# Shaping a helical minibinder against a 2Fe-2S ferredoxin-type domain

The starting design was a 78-residue, four-helix minibinder set against a 2Fe-2S ferredoxin-type domain-containing protein from Bacillaceae.

Starting design: PSADDYIDRVEAIVDDPNVSSEDKVNAVLDSLEYAVRNGMASEQQIDYMLSLALDSADSEDLVEYTIMRAVRILKLLQ

Target: MAHVIFIGENDRTYTIHIKEGHTILRAARQGHVPLRHKCGGRASCTTCKVNIADQSQISEPNHKEHYKLGDANISSGMRLSCQTKVYGHVTAHIPQDPYRARINALLKQQQEDH

The two are predicted to dock like this:
Amino acid sequence: MAHVIFIGENDRTYTIHIKEGHTILRAARQGHVPLRHKCGGRASCTTCKVNIADQSQISEPNHKEHYKLGDANISSGMRLSCQTKVYGHVTAHIPQDPYRARINALLKQQQEDH
Amino acid sequence: PSADDYIDRVEAIVDDPNVSSEDKVNAVLDSLEYAVRNGMASEQQIDYMLSLALDSADSEDLVEYTIMRAVRILKLLQ
Repeated sequence: MAHVIFIGENDRTYTIHIKEGHTILRAARQGHVPLRHKCGGRASCTTCKVNIADQSQISEPNHKEHYKLGDANISSGMRLSCQTKVYGHVTAHIPQDPYRARINALLKQQQEDH
Repeated sequence: PSADDYIDRVEAIVDDPNVSSEDKVNAVLDSLEYAVRNGMASEQQIDYMLSLALDSADSEDLVEYTIMRAVRILKLLQ
């Protein structure tokens, strides 16, 4: 059994149990974790990016990840959640979504105006 | 019905390649609004449904619509 800990906005955490060999994106969908995945896991976009510091329990970057992310981003720990298989305990950081930041800013502005 | 039932239905819609982006966005946001108005959605479920809606918007105009409608829905929680 594998475990994925997602760290999202404001250090909110989501702990999802998933079978070994399943992807990080599958874990996120199973647990309704708010991880962007515009292309639905087809590796045709890069919205499903996550950062993983300790990659000892996940699959090696594949050719789609190298093509989409480039070597510099992969060296810094970036992975595509739709392409990354999990075999143990993994911590994945979800990058901030600028559209969610804009929604939050608009809500805060309306509260201050009231 | 629970908010998990709504999420399953909207996931099927957003994953359907034959549904237009506008229809996907509205399906997600209609379900989110219903769940919020009826006290049926957790903070995590709200965040997840917002991510589905944003992923479905394929133009600047549709993104703007999605953001502004999301703000209106989230004000219901205040």

Binder helix 3 lay along the target's loop from His32 to Lys38, while helix 4 rested against the target helix spanning Tyr99 to Gln111. Helix 1 reached the target's Arg29 and His32 at the edge. All structures and binding outcomes here were computed, and none was measured.

Each mutant was built from, and compared with, the working design, meaning the best one up to that point.

## The main contact helices

The first mutant combined Y48H, L50E and E64M, and predicted binding was greatly reduced. Binder Tyr48 had rested on target His32 and Val33, Leu50 had lain against target Arg100, and Glu64 had formed a salt bridge with target Arg102. The mutant could not be placed reliably on the target, so its new contacts were unknown, and no single swap could be blamed.

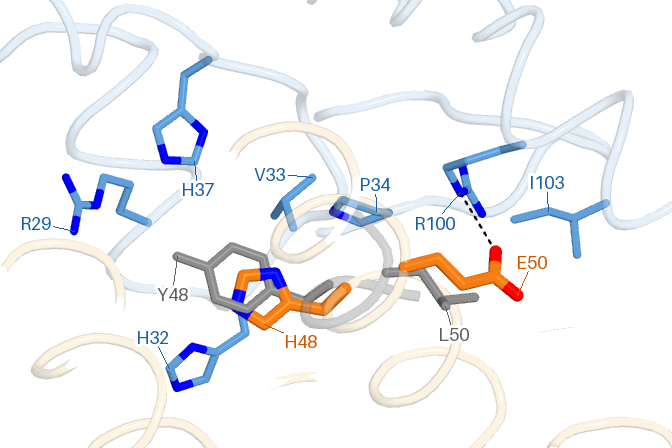
Y48H and L50E near target His32, Val33 and Arg100, with old side chains gray, new ones orange and target residues blue. These views use one predicted model apiece and draw its polar contacts as dashes; only those that persist from model to model count as bonds in the text.

Together, E11I, L50V and E64Q scored below the working design. Binder position 11 remained marginal, and Gln64 traded the salt bridge with target Arg102 for a hydrogen bond. The shorter Val50 only grazed target Arg100 and Ile103, so lost packing was a plausible cause.

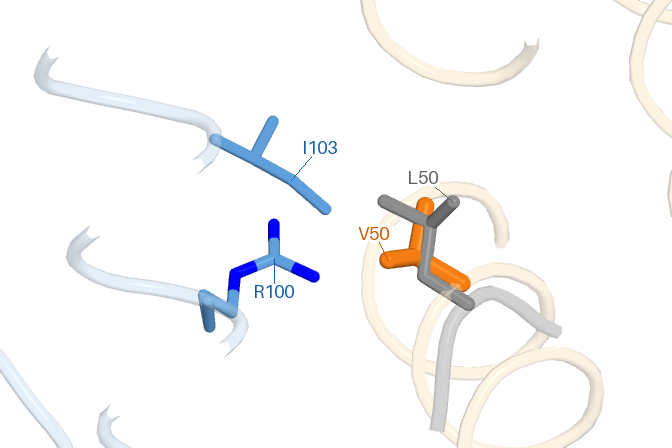
L50V beside target Arg100 and Ile103.

The combination of E43K, S51T and K75R was predicted to be advantageous and became the working design. Binder Thr51, a methyl group larger than serine, kept its contact with target Pro34 and also reached Arg36, perhaps giving a snugger fit. The other swaps looked less promising. Lys43 gave up a salt bridge with target Arg12 and sat near the like-charged Arg100, while Arg75 stayed against target Gln110 without the earlier hydrogen bond. The credit could not be divided.

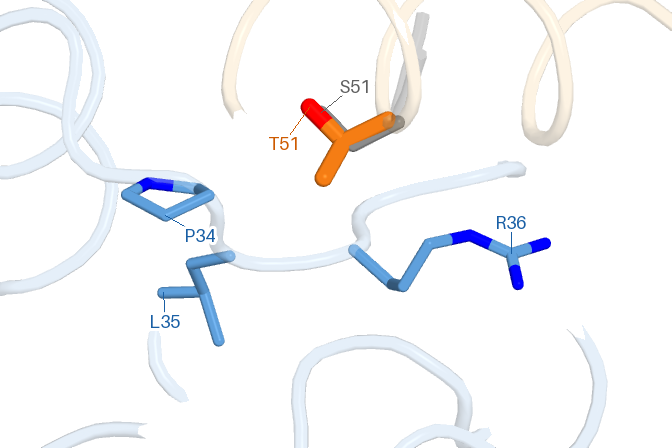
S51T beside target Pro34, Leu35 and Arg36.

## Helix 4 and the periphery

With D4N, in helix 1, predicted binding was unchanged. Aspartate and asparagine both just brushed target His32, suggesting that the charge there mattered little.

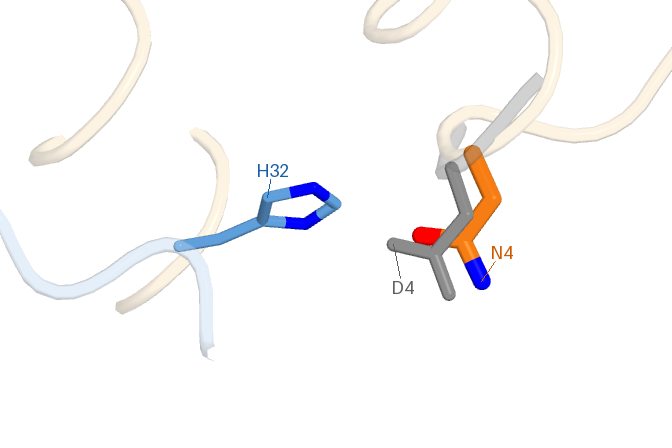
D4N near target His32.

A mutant carrying E11D, M68G and L74A scored far below the working design. Binder Asp11 gained a salt bridge with target Arg29, and Ala74 still touched target Leu107, but Gly68 lost methionine's faint contact with target Leu106. Both helix 4 swaps removed hydrophobic bulk, and glycine tends to destabilize helices, so a weakened helix 4 may have outweighed the new charge pair.

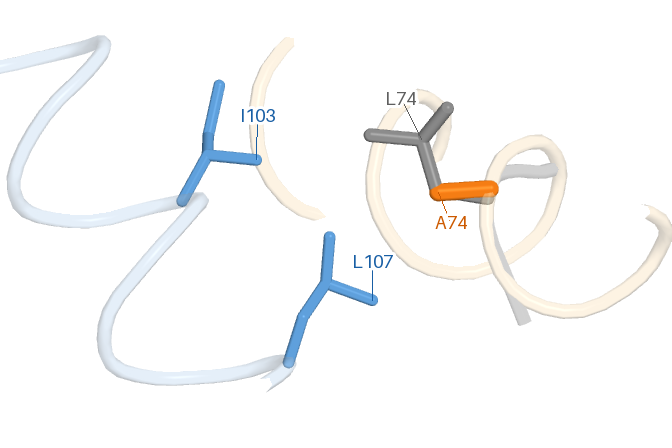
L74A beside target Ile103 and Leu107.

E22A was predicted to be harmless, though it brought no gain. Neither side chain at this helix 2 position made lasting contact with the target.

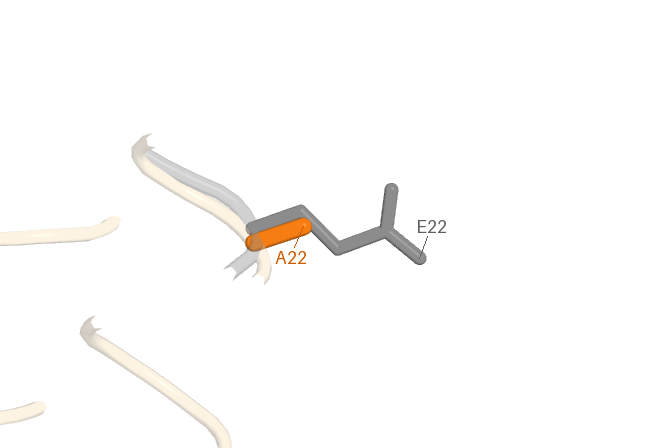
E22A, with no target residue close enough to be drawn.

The helix 4 swap V63L left predicted binding about where it was. Leucine lay against target Tyr99 as valine had. Elsewhere, binder Ile67 lost touch with that ring and Arg75 gained a hydrogen bond to target Gln110, so the extra bulk seemed only to rearrange contacts.

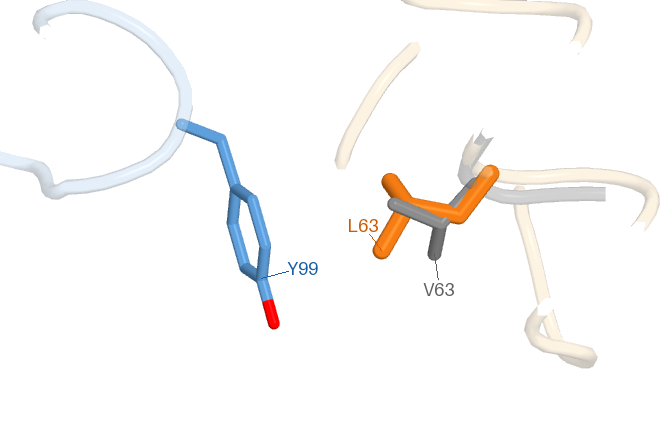
V63L beside target Tyr99.

## Helix 3 and the helix 1 edge

D4T, D55I and E64D were jointly predicted to be tolerated, without improving on the working design. Binder Asp55 had nestled against target Arg36, His37 and Lys38, forming a salt bridge with Arg36 and a hydrogen bond to the His37 backbone. Isoleucine kept the packing but neither polar bond. Thr4 settled against target His32, and Asp64 retained the bridge to target Arg102. Nonpolar contact, or the accompanying swaps, may have offset the losses.

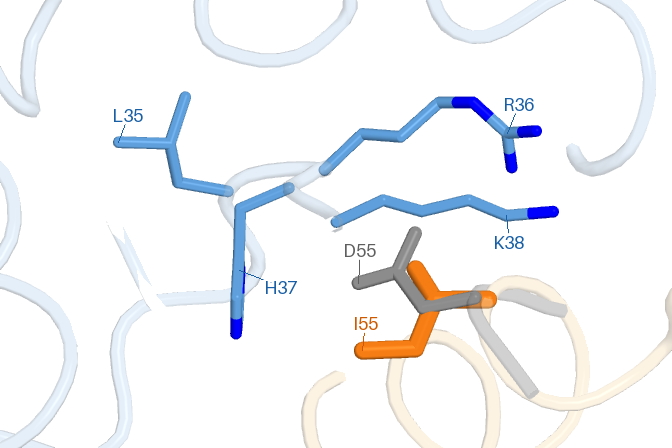
D55I against target Arg36, His37 and Lys38.

Making E11Y, D47M and R75T together was predicted to be severely damaging. Binder Tyr11 leaned on target His32, and Thr75 exchanged packing against target Gln110 for a hydrogen bond. Met47 touched target Glu9, Pro34 and Arg100 but could not form aspartate's salt bridge with Arg100, and binder Leu50 lost contact with that arginine too. A poorer hold on Arg100 was a reasonable, unproven explanation.

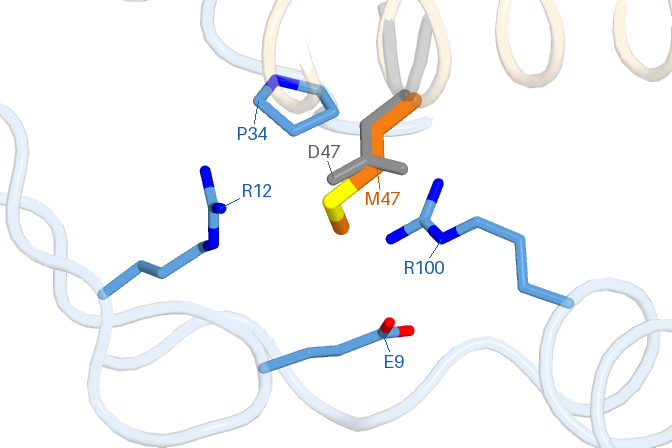
D47M among target Glu9, Arg12, Pro34 and Arg100.

D4S scored level with the working design. Serine gave up the faint contact with target His32, further evidence that binder position 4 contributed little.

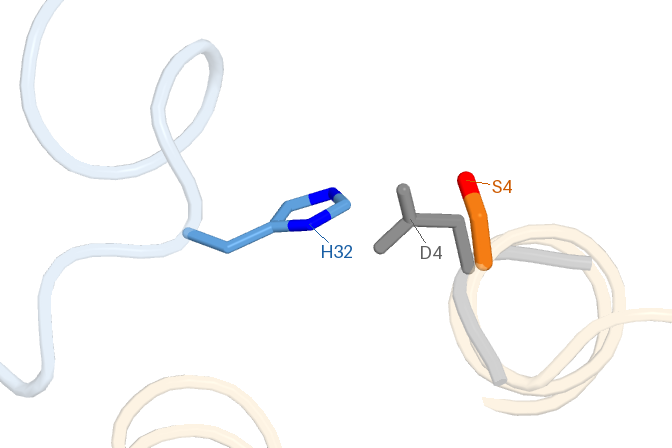
D4S near target His32.

The single swap D55N was predicted to be harmful. Asparagine hydrogen-bonded to target Arg36 and His37, but lost both the salt bridge and the packing against Arg36. Since the isoleucine mutant had been tolerated, charge alone was an incomplete explanation. Close contact with Arg36, which isoleucine had kept, may also have mattered.

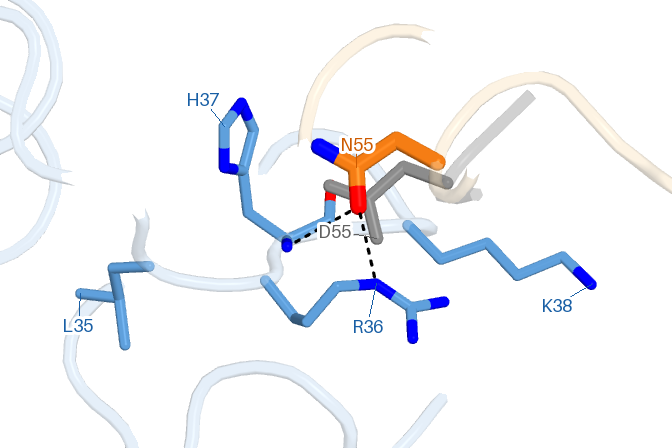
D55N beside target Arg36, His37 and Lys38.

When E11Y, Y48V and L54Q were combined, predicted binding was reduced. Binder Tyr11 now rested on target Arg29. Val48 touched target His32 and Pro34 but no longer Val33, while Gln54 kept leucine's contact with target Tyr99 and lost that with Arg100. New helix 1 contacts with target His32 did not compensate. Removing an aromatic ring and making a hydrophobic position polar could each have loosened helix 3.

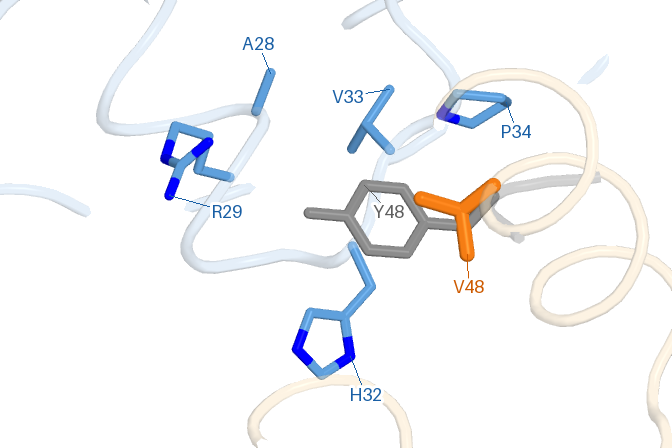
Y48V near target His32, Val33 and Pro34.

## Helix 2 and the charged contacts

Tested alone, E64Q was predicted to be harmless, with no benefit. The salt bridge to target Arg102 dwindled to a glancing contact, so it appeared dispensable. By inference, the earlier loss with E11I, L50V and E64Q owed more to the other two swaps.

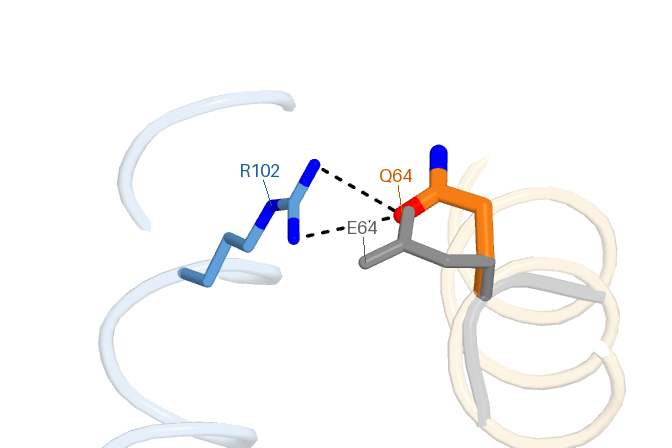
E64Q beside target Arg102.

A35L, in binder helix 2, was predicted to be helpful, and this mutant became the working design. Neither alanine nor leucine made steady contact with the target, so the interface did not explain the gain. Leucine may have filled space within the binder and steadied its helices.

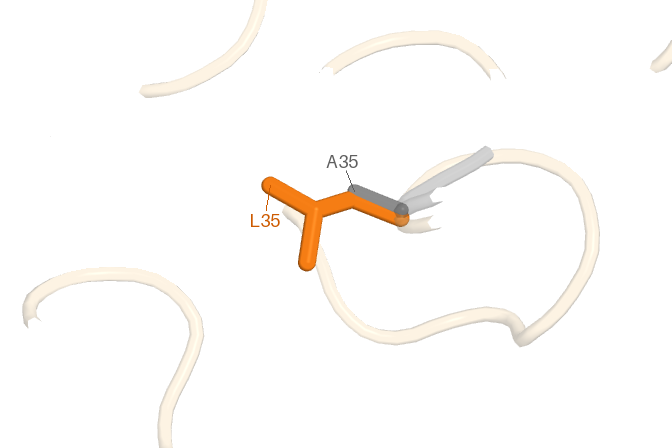
A35L, with no target residue close enough to be drawn.

With D55E, predicted binding was sharply reduced. Glutamate kept the charge but was one methylene group longer. It hydrogen-bonded to target His37 and to the backbone of His37 and Lys38, yet lost both the salt bridge and the packing with Arg36. As with asparagine, added hydrogen bonds apparently could not replace a close fit against that arginine.

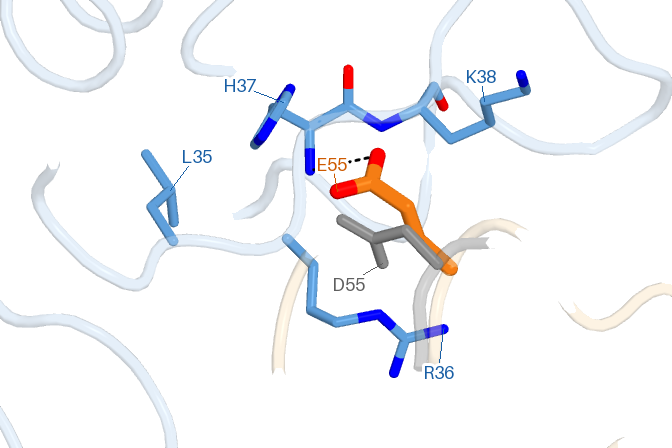
D55E beside target Arg36, His37 and Lys38.

The mutant with K43E, L54F and R75K scored below the working design, which was retained. Binder Glu43 restored the salt bridge with target Arg12, whereas Lys75 only skimmed target Leu107 and Gln110. Phe54 added target Ile103 to leucine's contact with Tyr99, but binder Ile67 lost both of those partners. The ring may have crowded its neighbor, although the two reversions could also have contributed.

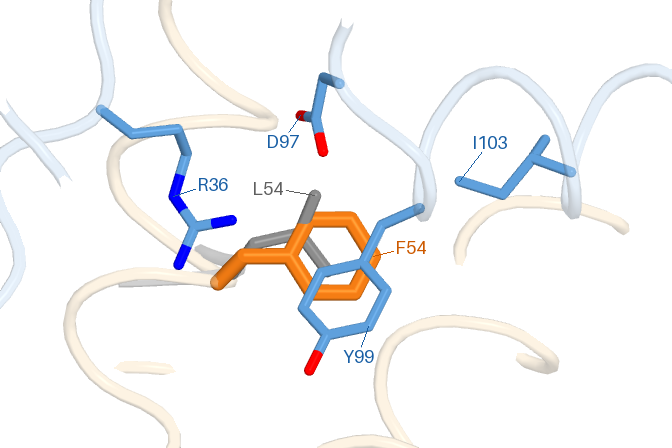
L54F near target Tyr99 and Ile103.

## What the target wants from a binder

The best design carried A35L, E43K, S51T and K75R. It scored above the start, and its interface was predicted with confidence.

Final design: PSADDYIDRVEAIVDDPNVSSEDKVNAVLDSLEYLVRNGMASKQQIDYMLTLALDSADSEDLVEYTIMRAVRILRLLQ

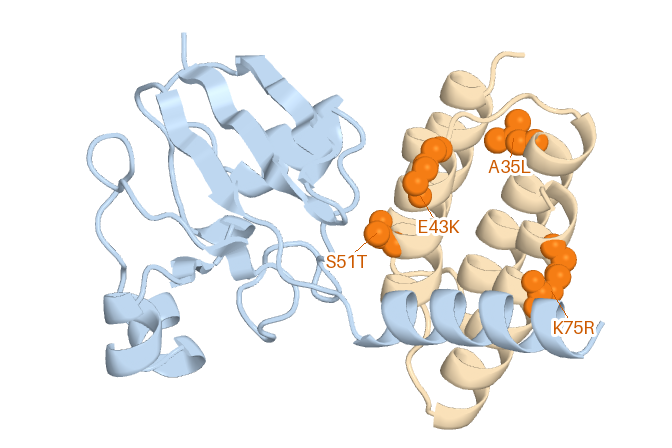
The final complex, with the target pale blue, the binder pale orange and side chains that differ from the start as orange spheres.

The predictions favored short acidic side chains on binder helix 3: Asp47 facing target Arg100 and Asp55 fitted against target Arg36. Position 55 had the clearest evidence, since asparagine and glutamate each lowered predicted binding alone, while isoleucine was tolerated in combination.

They also favored keeping the surrounding packing, mostly on evidence from combined swaps. Binder Tyr48 covered target His32 and Val33, Leu50 met Arg100, Thr51 met Pro34 and Arg36, and Leu54 met Tyr99. On helix 4, the aliphatic Val63, Ile67, Val71 and Leu74 lined target Tyr99, Ile103, Leu106 and Leu107, with Arg75 against Gln110. Leucine was preferred to alanine at binder position 35, away from the target, while positions 4, 22 and 64 were forgiving.

The predictions argued against shrinking the hydrophobic contact residues or making them polar, placing glycine in helix 4, and adding a ring at position 54. They also warned against judging a design by its salt bridges and hydrogen bonds alone, because several mutants gained such bonds and still fared worse.